A methionine lies among the glutamates of a helix in sex-regulated protein janus-B, from the tick Rhipicephalus microplus. That helix, a neighbouring strand and loops bearing tyrosines form the site addressed here by a helical minibinder of 69 residues.

The target sequence is: MSECSSLESIPEVKLDNGRFKYVLIKVHDKTDPNRSKLLVRGSASATYHADIYEREMSKIESNSDFETECLGGGRIIHNPDCGEIKVFGYSQGYGQADHSKAVEILKRNFPDYKSITWSNEGY

The starting binder is: DEEELVELLKEILTERDYAYFRQAYHEIARGRGAAELINSPRMQELRRKYPEAAEAMEQLFALALRAAQ

Modelled complex:
């Protein structure tokens, strides 16, 4: 069984520490139009936002029930020592993600963090 | 092979142009919009802007079309 055998098994968040690119991904269940999931994916090793999205798309769409869509991107500063996340900027290739949706997801996944914020400023 | 062609595009294209090409590629591989995307004014502009990548783009389109079957 892969971690992408069901929507529930796909982690909502995968981040690095520090400052890195991120993308907001929508996963659609092709067998049920009422079922979808938003993912936050960030990687410090990615040269382009497309590198992050395409890696996730390849893994998730290995299950033929799923299709993905990149909803834009930006950057994240993640300081786990201080319990802080800042979401900002945009992707030149995919446009600016709705950072408020990313923050909703991040707050749910890091409930003990002291500060999780967003801004549409920056790059 | 697909990975080699993709790496060549990343060396030549800007991030914006690479993302546009790859989004079109994936739609074609899903069986959607091949004629419209391959022949679009923006895709033709990409071919003219990056003549050194044009053959790789054509080979990638052929791979996407095969995947759509």
């Amino acid at each position: 069984m892969s971690e992408c055998s069901s929507l529930e098994s796909i982690p909502e968040v995968k981040l690095d520490n520090g400052r890195f690119k991120y993308v907001l991904i929508k996963v659609h269940d092709k067998t049920d139009p009422n079922r979808s999931k938003l993912l936050v994916r960030g990687s410090a090793s990615a040269t382009y936002h497309a590198d992050i999205y395409e890696r996730e798309m390849s893994k998730i769409e290995s299950n033929s029930d799923f299709e993905t869509e990149c909803l834009g991107g930006g950057r994240i500063i993640h300081n786990p020592d201080c319990g802080e996340i800042k979401v900002f900027g945009y992707s030149q290739g995919y446009g600016q993600a709705d950072h408020s949706k990313a923050v909703e997801i991040l707050k749910r996944n890091f409930p003990d963090y002291k500060s999780i914020t967003w801004s549409n400023e920056g790059y | 092979d697909e990975e080699e062609l993709v790496e060549l595009l990343k060396e030549i294209l800007t991030e914006r142009d690479y993302a546009y090409f790859r989004q079109a590629y994936h739609e074609i591989a899903r069986g959607r919009g091949a004629a419209e995307l391959i022949n679009s004014p923006r895709m033709q502009e990409l071919r003219r802007k990056y003549p050194e990548a044009a053959e790789a783009m054509e080979q990638l389109f052929a791979l996407a079309l095969r995947a759509a079957q």

All structures and binding outcomes here are predictions drawn from a computed model of the interface, not measurements.

Most of the starting contacts come from the binder's second helix. At one end, binder E15 and Y18 lie against target Y48. In the middle, binder R22, Q23 and H26 meet target E54, Y94 and M57, respectively. At the far end, binder R30 and the loop residue R32 face target glutamates. Every mutation is made in the binder, and each variant is built on the running best, initially the starting design.

The model suggests that R30Q leaves affinity for the target far lower than before. Binder R30 forms salt bridges with target E61 and E67, packs against E67 and hydrogen bonds to the backbone of T68. With glutamine, no reliable bound arrangement emerges. An amide can still donate hydrogen bonds, but it is shorter and uncharged, so it probably cannot span this acidic patch.

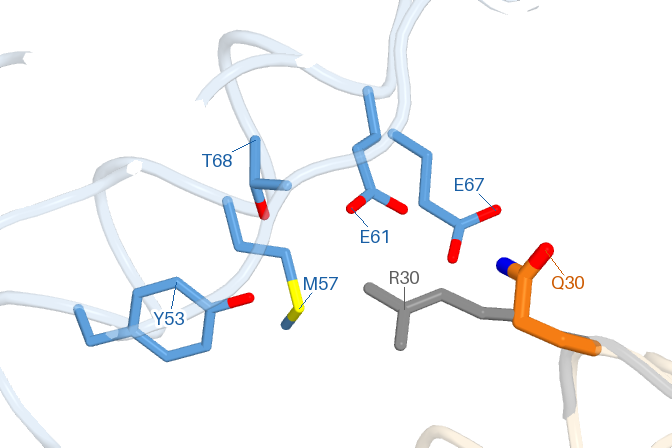
R30Q overlaid on the earlier pose near target E61, E67 and T68, with the old side chain gray, the new one orange and target residues blue. Only one of the repeated predictions is pictured each time, with dashes for its possible hydrogen bonds; the discussion ignores those that don't recur across predictions.

Next comes R30Y, probably much looser than the running best. The model cannot place this variant with confidence either. Tyrosine restores bulk and offers a hydroxyl, but no charge to pair with target E61 and E67. Size alone appears to be no substitute for arginine's flexible, positive side chain.

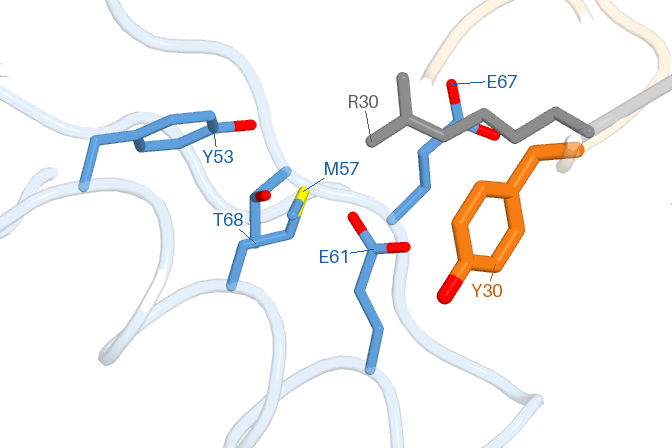
R30Y overlaid on the earlier pose near target E61, E67 and T68.

As a result of R22D and Q23A, predicted affinity falls sharply. Binder R22 lies along target E54 and forms a salt bridge with it, while Q23 rests on target Y94. Aspartate would set one negative charge against another, and alanine would withdraw most of the surface offered to the ring. Either could explain the lack of a dependable pose.

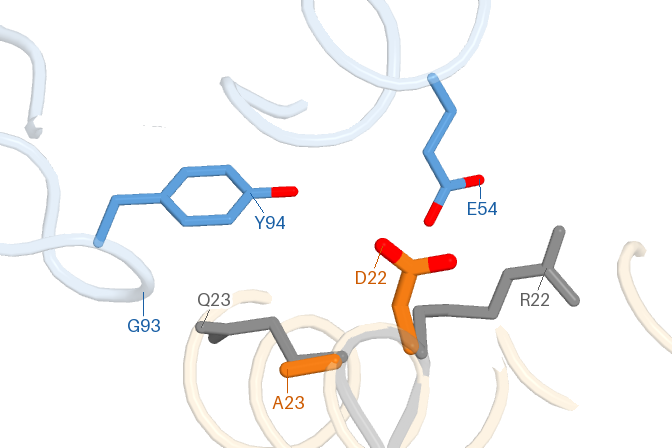
R22D and Q23A overlaid on the earlier pose near target E54, G93 and Y94.

The binder is altered by Q23L. Its predicted grip on the target is thereby tightened. Leucine packs against target Y94 just as glutamine does, so the partner stays the same while the chemistry changes. A hydrocarbon side chain probably suits the aromatic ring better than an amide that must give up water, and leucine also favors a helix. Q23L enters the running best.

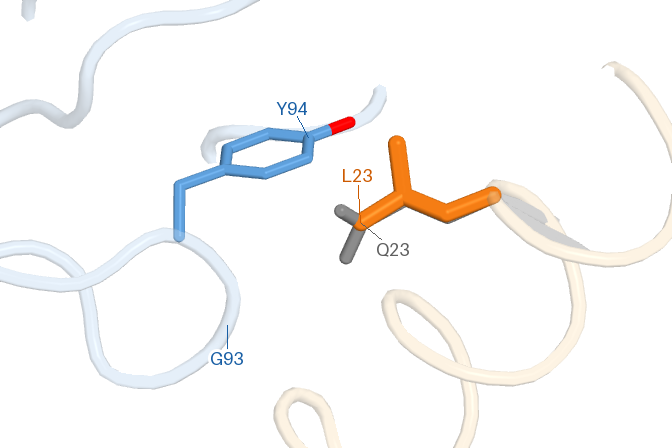
Q23L beside target G93 and Y94.

The variant with E15R and R30V is predicted to bind much less tightly than the running best, and has no well-defined pose. Binder E15 packs against target Y48 and hydrogen bonds to both the backbone and side chain of H49. Arginine turns that hydrogen bond acceptor into a donor, while valine at position 30 gives up the salt bridges. Both ends of the helix are changed, so the loss cannot be assigned to one.

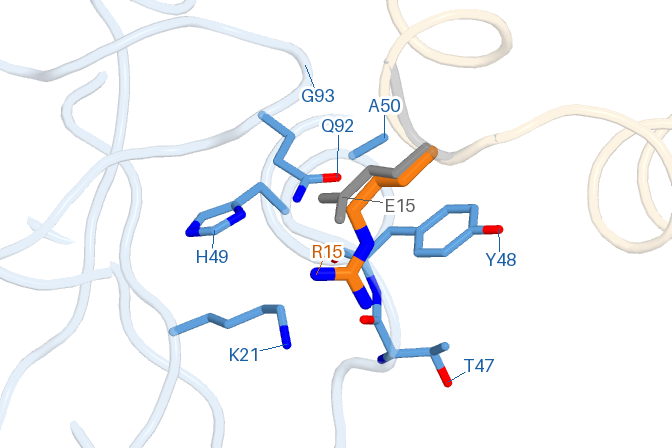
E15R overlaid on the earlier pose near target Y48, H49 and A50.

The short version for R16K, L23N and R30E: likely much worse binding. Binder R16 only grazes target Q92 and G93, and lysine keeps its charge. Asparagine, however, puts a short polar group where leucine meets target Y94, and glutamate at position 30 would face target E61 and E67. Repulsion is a plausible reason that no convincing complex appears, although it is not tested separately.

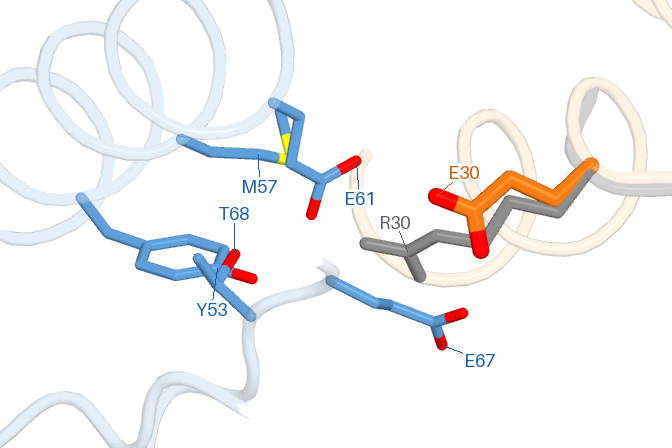
R30E overlaid on the earlier pose near target E61, E67 and T68.

With E15L and Y18G, the model puts affinity far lower than before and finds no secure placement. Binder Y18 covers target Y48 and A50 and hydrogen bonds to E54. Glycine removes that whole side chain and tends to destabilize a helix. Leucine at position 15 might still touch target Y48, but its side chain cannot hydrogen bond to H49.

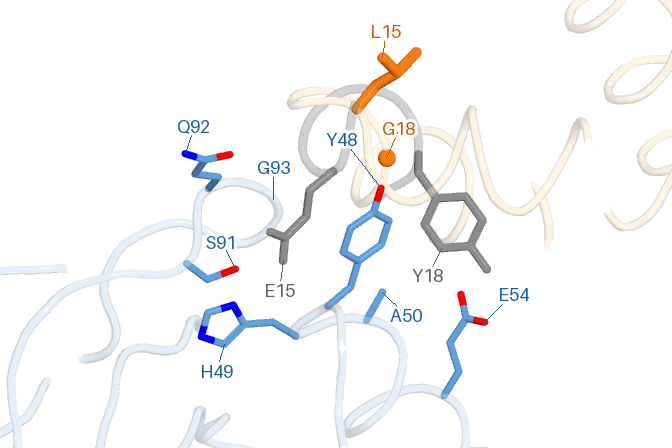
E15L and Y18G overlaid on the earlier pose near target Y48, H49, A50 and E54.

The combination of E15F, R16L and H26Y is probably far looser than the running best. Phenylalanine lacks the carboxylate that engages target H49, leucine removes a charge at the rim, and tyrosine puts a larger ring where binder H26 meets target M57. The model settles on no bound geometry, so it does not show whether lost hydrogen bonds, crowding or something else is responsible.

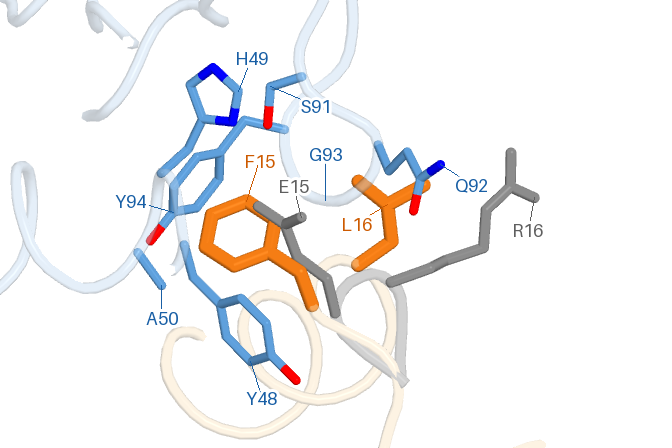
E15F and R16L overlaid on the earlier pose near target Y48, H49, Q92 and G93.

Following K10R, L23Q and R30L, computed affinity drops steeply and the pose becomes uncertain. Binder K10, in the first helix, forms a salt bridge with target D51, which arginine could in principle keep. L23Q undoes the earlier gain at target Y94, but the starting design docks with glutamine there. R30L is the likeliest main cause, since it offers only hydrocarbon to target E61 and E67.

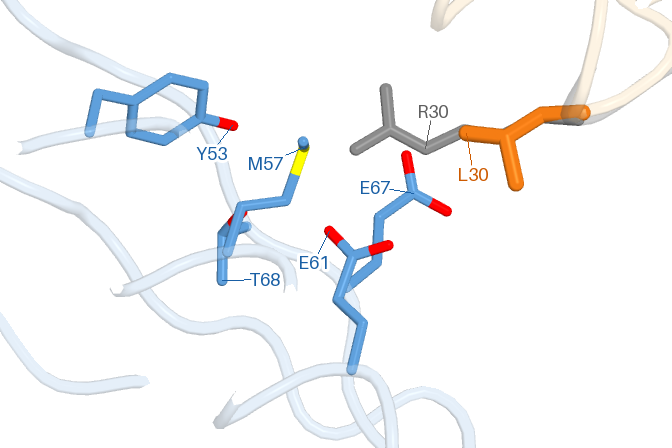
R30L overlaid on the earlier pose near target M57, E61 and E67.

The binder next receives K10R, H26R and R30S. Its modelled grip is greatly loosened, with no trustworthy docking. Serine is too short to take over arginine's contacts with target E61, E67 and T68. The new arginine at position 26, a helical turn away and opposite target M57, does not rescue this combination. Where a positive charge sits seems to matter more than the total carried.

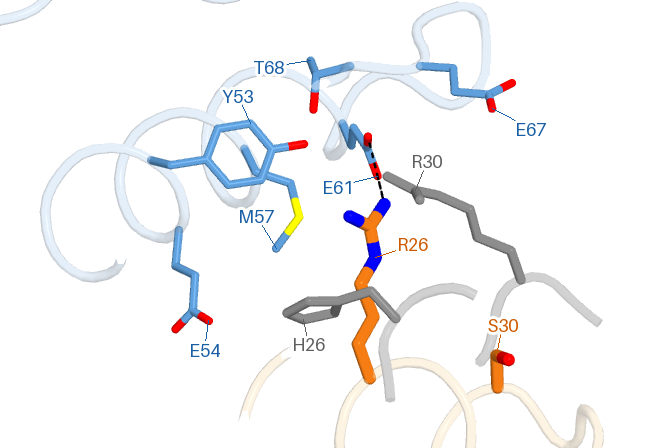
H26R and R30S near target E54, M57, E61 and E67.

The L23I variant is expected to bind far less tightly than the running best. Isoleucine matches leucine in size and is similarly hydrophobic, yet the packing against target Y94 gives way to an unresolved pose. Isoleucine branches next to the backbone, which restricts its orientations in a helix. Leucine and glutamine do not, so the position may need a side chain that extends before it branches.

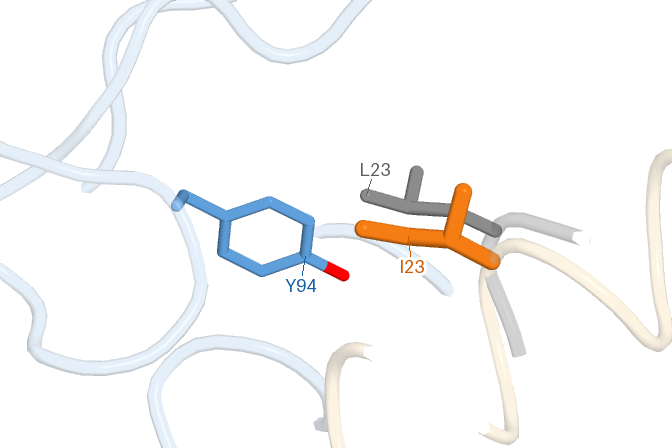
L23I beside target Y94.

For R22K, the verdict is likely much worse binding. Lysine keeps the positive charge, but the model no longer positions the binder reliably. Arginine both packs against target E54 and pairs with its carboxylate. Its flat guanidinium group reaches farther and has more hydrogen bond donors than lysine's amine, which may be why charge alone is insufficient here.

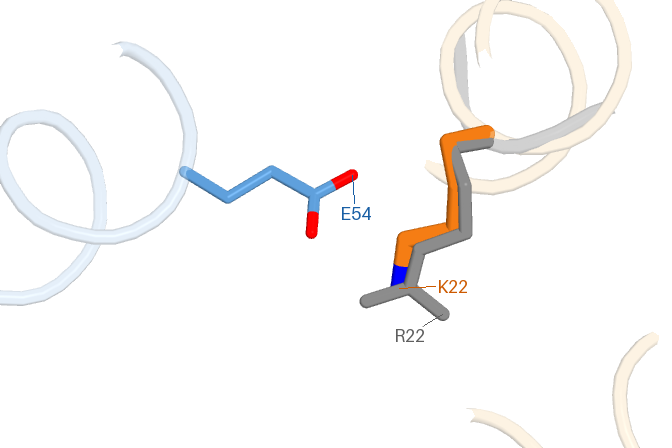
R22K beside target E54.

The model suggests that E15S, Y18L and R30Q together leave affinity far below that of the running best. Serine shortens the reach toward target H49, and leucine lacks both the ring that lies on target Y48 and the hydroxyl that meets E54. No stable placement is found. Because R30Q has this effect alone, the variant says little about the other two mutations.

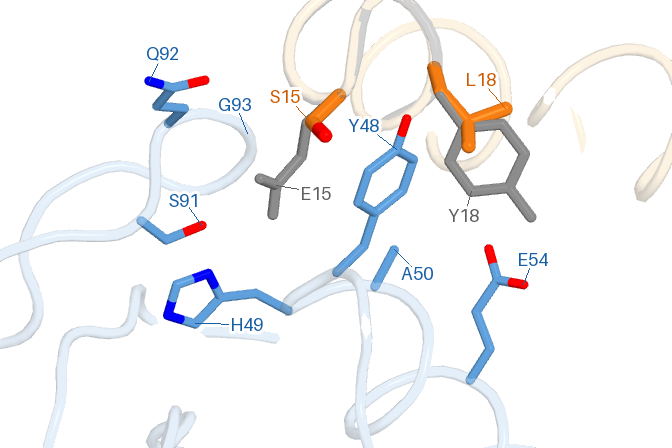
E15S and Y18L overlaid on the earlier pose near target Y48, H49, A50 and E54.

The pair E7A and R16K is probably tighter than the running best. Position 7, in the binder's first helix, makes no lasting target contact as either residue, and K16 brushes target Q92 and G93 just as R16 does. The contacts therefore do not explain the gain. Alanine may steady the helix, or losing a negative charge may help near an acidic site, but neither mutation is isolated. Both are carried forward.

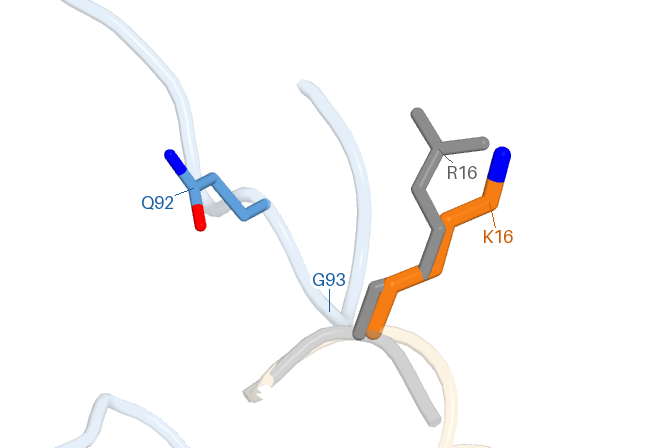
R16K beside target Q92 and G93.

As a result of H26L, predicted affinity decreases, though the binder stays docked. In the current running best, H26 packs against target M57 and also hydrogen bonds to target E54. Leucine keeps the packing but loses the hydrogen bond. Binder Y18 gains packing on target E54, and binder E27 no longer lies close to the like-charged target E67, yet these shifts apparently do not compensate in this background. Histidine stays.

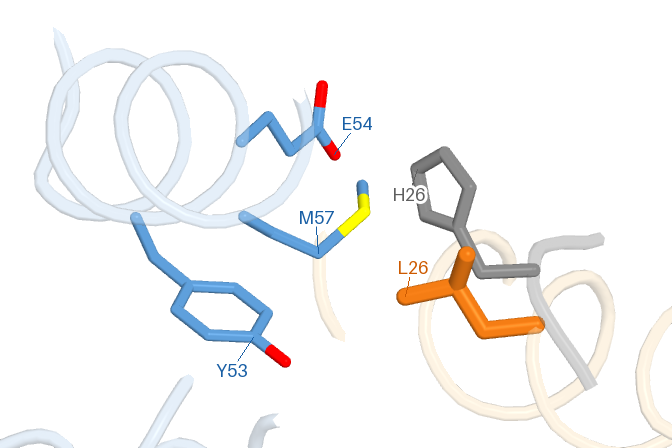
H26L beside target Y53, E54 and M57.

The binder is changed by L13V, L23V and R32W. Its expected grip is thereby much weakened, and its placement is unclear. Binder L13, in the loop before the second helix, only skims target Y48 at this stage. Tryptophan at position 32 forfeits a salt bridge with target E67. Valine at position 23 has less reach toward target Y94 and branches like isoleucine, which fits the L23I result without proving the same cause.

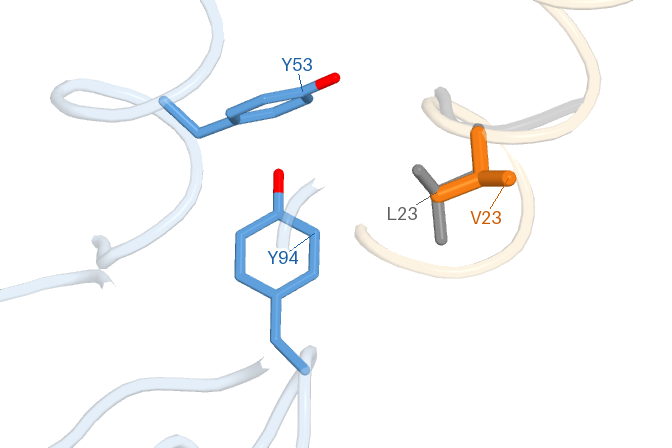
L23V overlaid on the earlier pose near target Y53 and Y94.

The Y25Q variant is predicted to bind more tightly than the running best. Neither tyrosine nor glutamine at this position in the second helix keeps a contact with the target. The changes appear elsewhere, as binder Y18 gains packing on target E54 and binder A19 on target Y94. The effect is presumably indirect, perhaps a small adjustment in how the helix sits. Y25Q is kept.

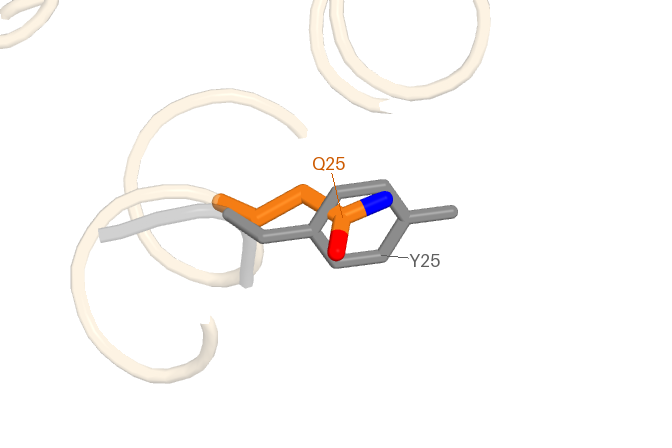
Y25Q, with no target residue near enough to be drawn.

In brief, for L8R, T14N and H26L: likely better binding. Binder position 8 stays clear of the target, while N14 lightly touches target Y48 and its neighbour L13 regains a backbone hydrogen bond to Y48 that the starting design has. L26 packs against target M57, and binder E27 again loses its close approach to target E67. All three mutations join the running best.

Why might H26L be acceptable now, when alone it lowers predicted affinity? In the design carrying Y25Q, H26 shows only the packing on target M57, so leucine may have no hydrogen bond to forfeit. Alternatively, L8R and T14N may outweigh a cost that remains. The variant cannot distinguish these readings.

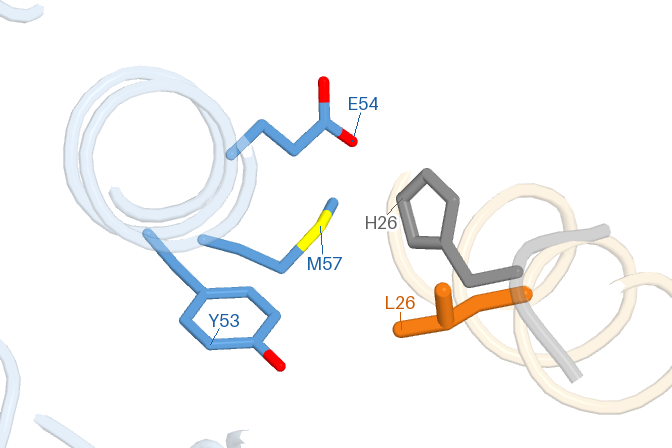
H26L beside target Y53, E54 and M57.

The model suggests that E15V leaves affinity far lower than before, with no credible pose. Valine is short, nonpolar and poorly suited to a helix, and its side chain cannot accept hydrogen bonds from target H49. This single mutation supports the inference that losing E15 also contributes to the earlier results with arginine, leucine, phenylalanine and serine. Glutamate stays.

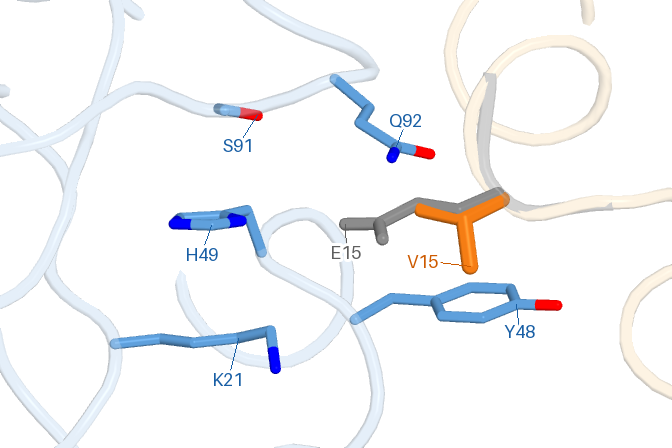
E15V overlaid on the earlier pose near target Y48, H49 and Q92.

The best design overall carries E7A, L8R, T14N, R16K, Q23L, Y25Q and H26L. It is predicted to bind far better than the starting design, with a confidently modelled interface.

Its sequence is: DEEELVARLKEILNEKDYAYFRLAQLEIARGRGAAELINSPRMQELRRKYPEAAEAMEQLFALALRAAQ

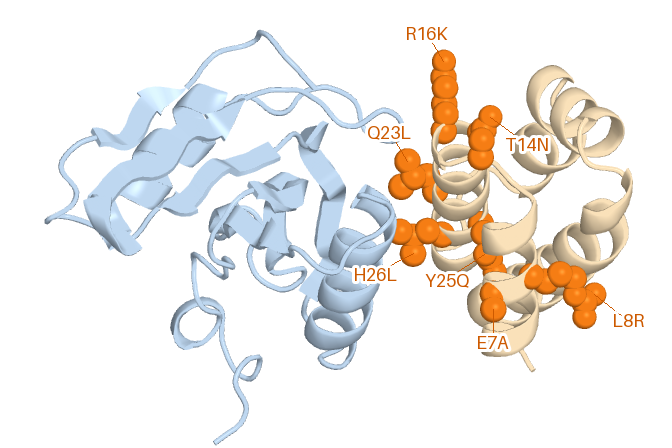
The final complex, with the target pale blue, the binder pale orange and side chains that differ from the start shown as orange spheres.

The predictions favor a binder helix that holds specific polar groups along this site, with hydrophobic packing between them. Single mutations give the clearest support for glutamate at binder position 15, facing target Y48 and H49, arginine at 22, facing target E54, and arginine at 30, facing target E61, E67 and T68. Leucine is preferred at 23, against target Y94. Binder Y18, lying across target Y48, A50 and E54, and the salt bridges from binder K10 to target D51 and binder R32 to target E67 persist, though none is tested alone. Position 26 can meet target M57 with histidine or leucine, depending on the surrounding sequence.

The predictions disfavor removing the carboxylate at 15, replacing either key arginine, even with lysine at 22, and branching next to the backbone at 23. They leave more room for change at the rim and away from the target, where gains are possible as long as the central side chains stay in place.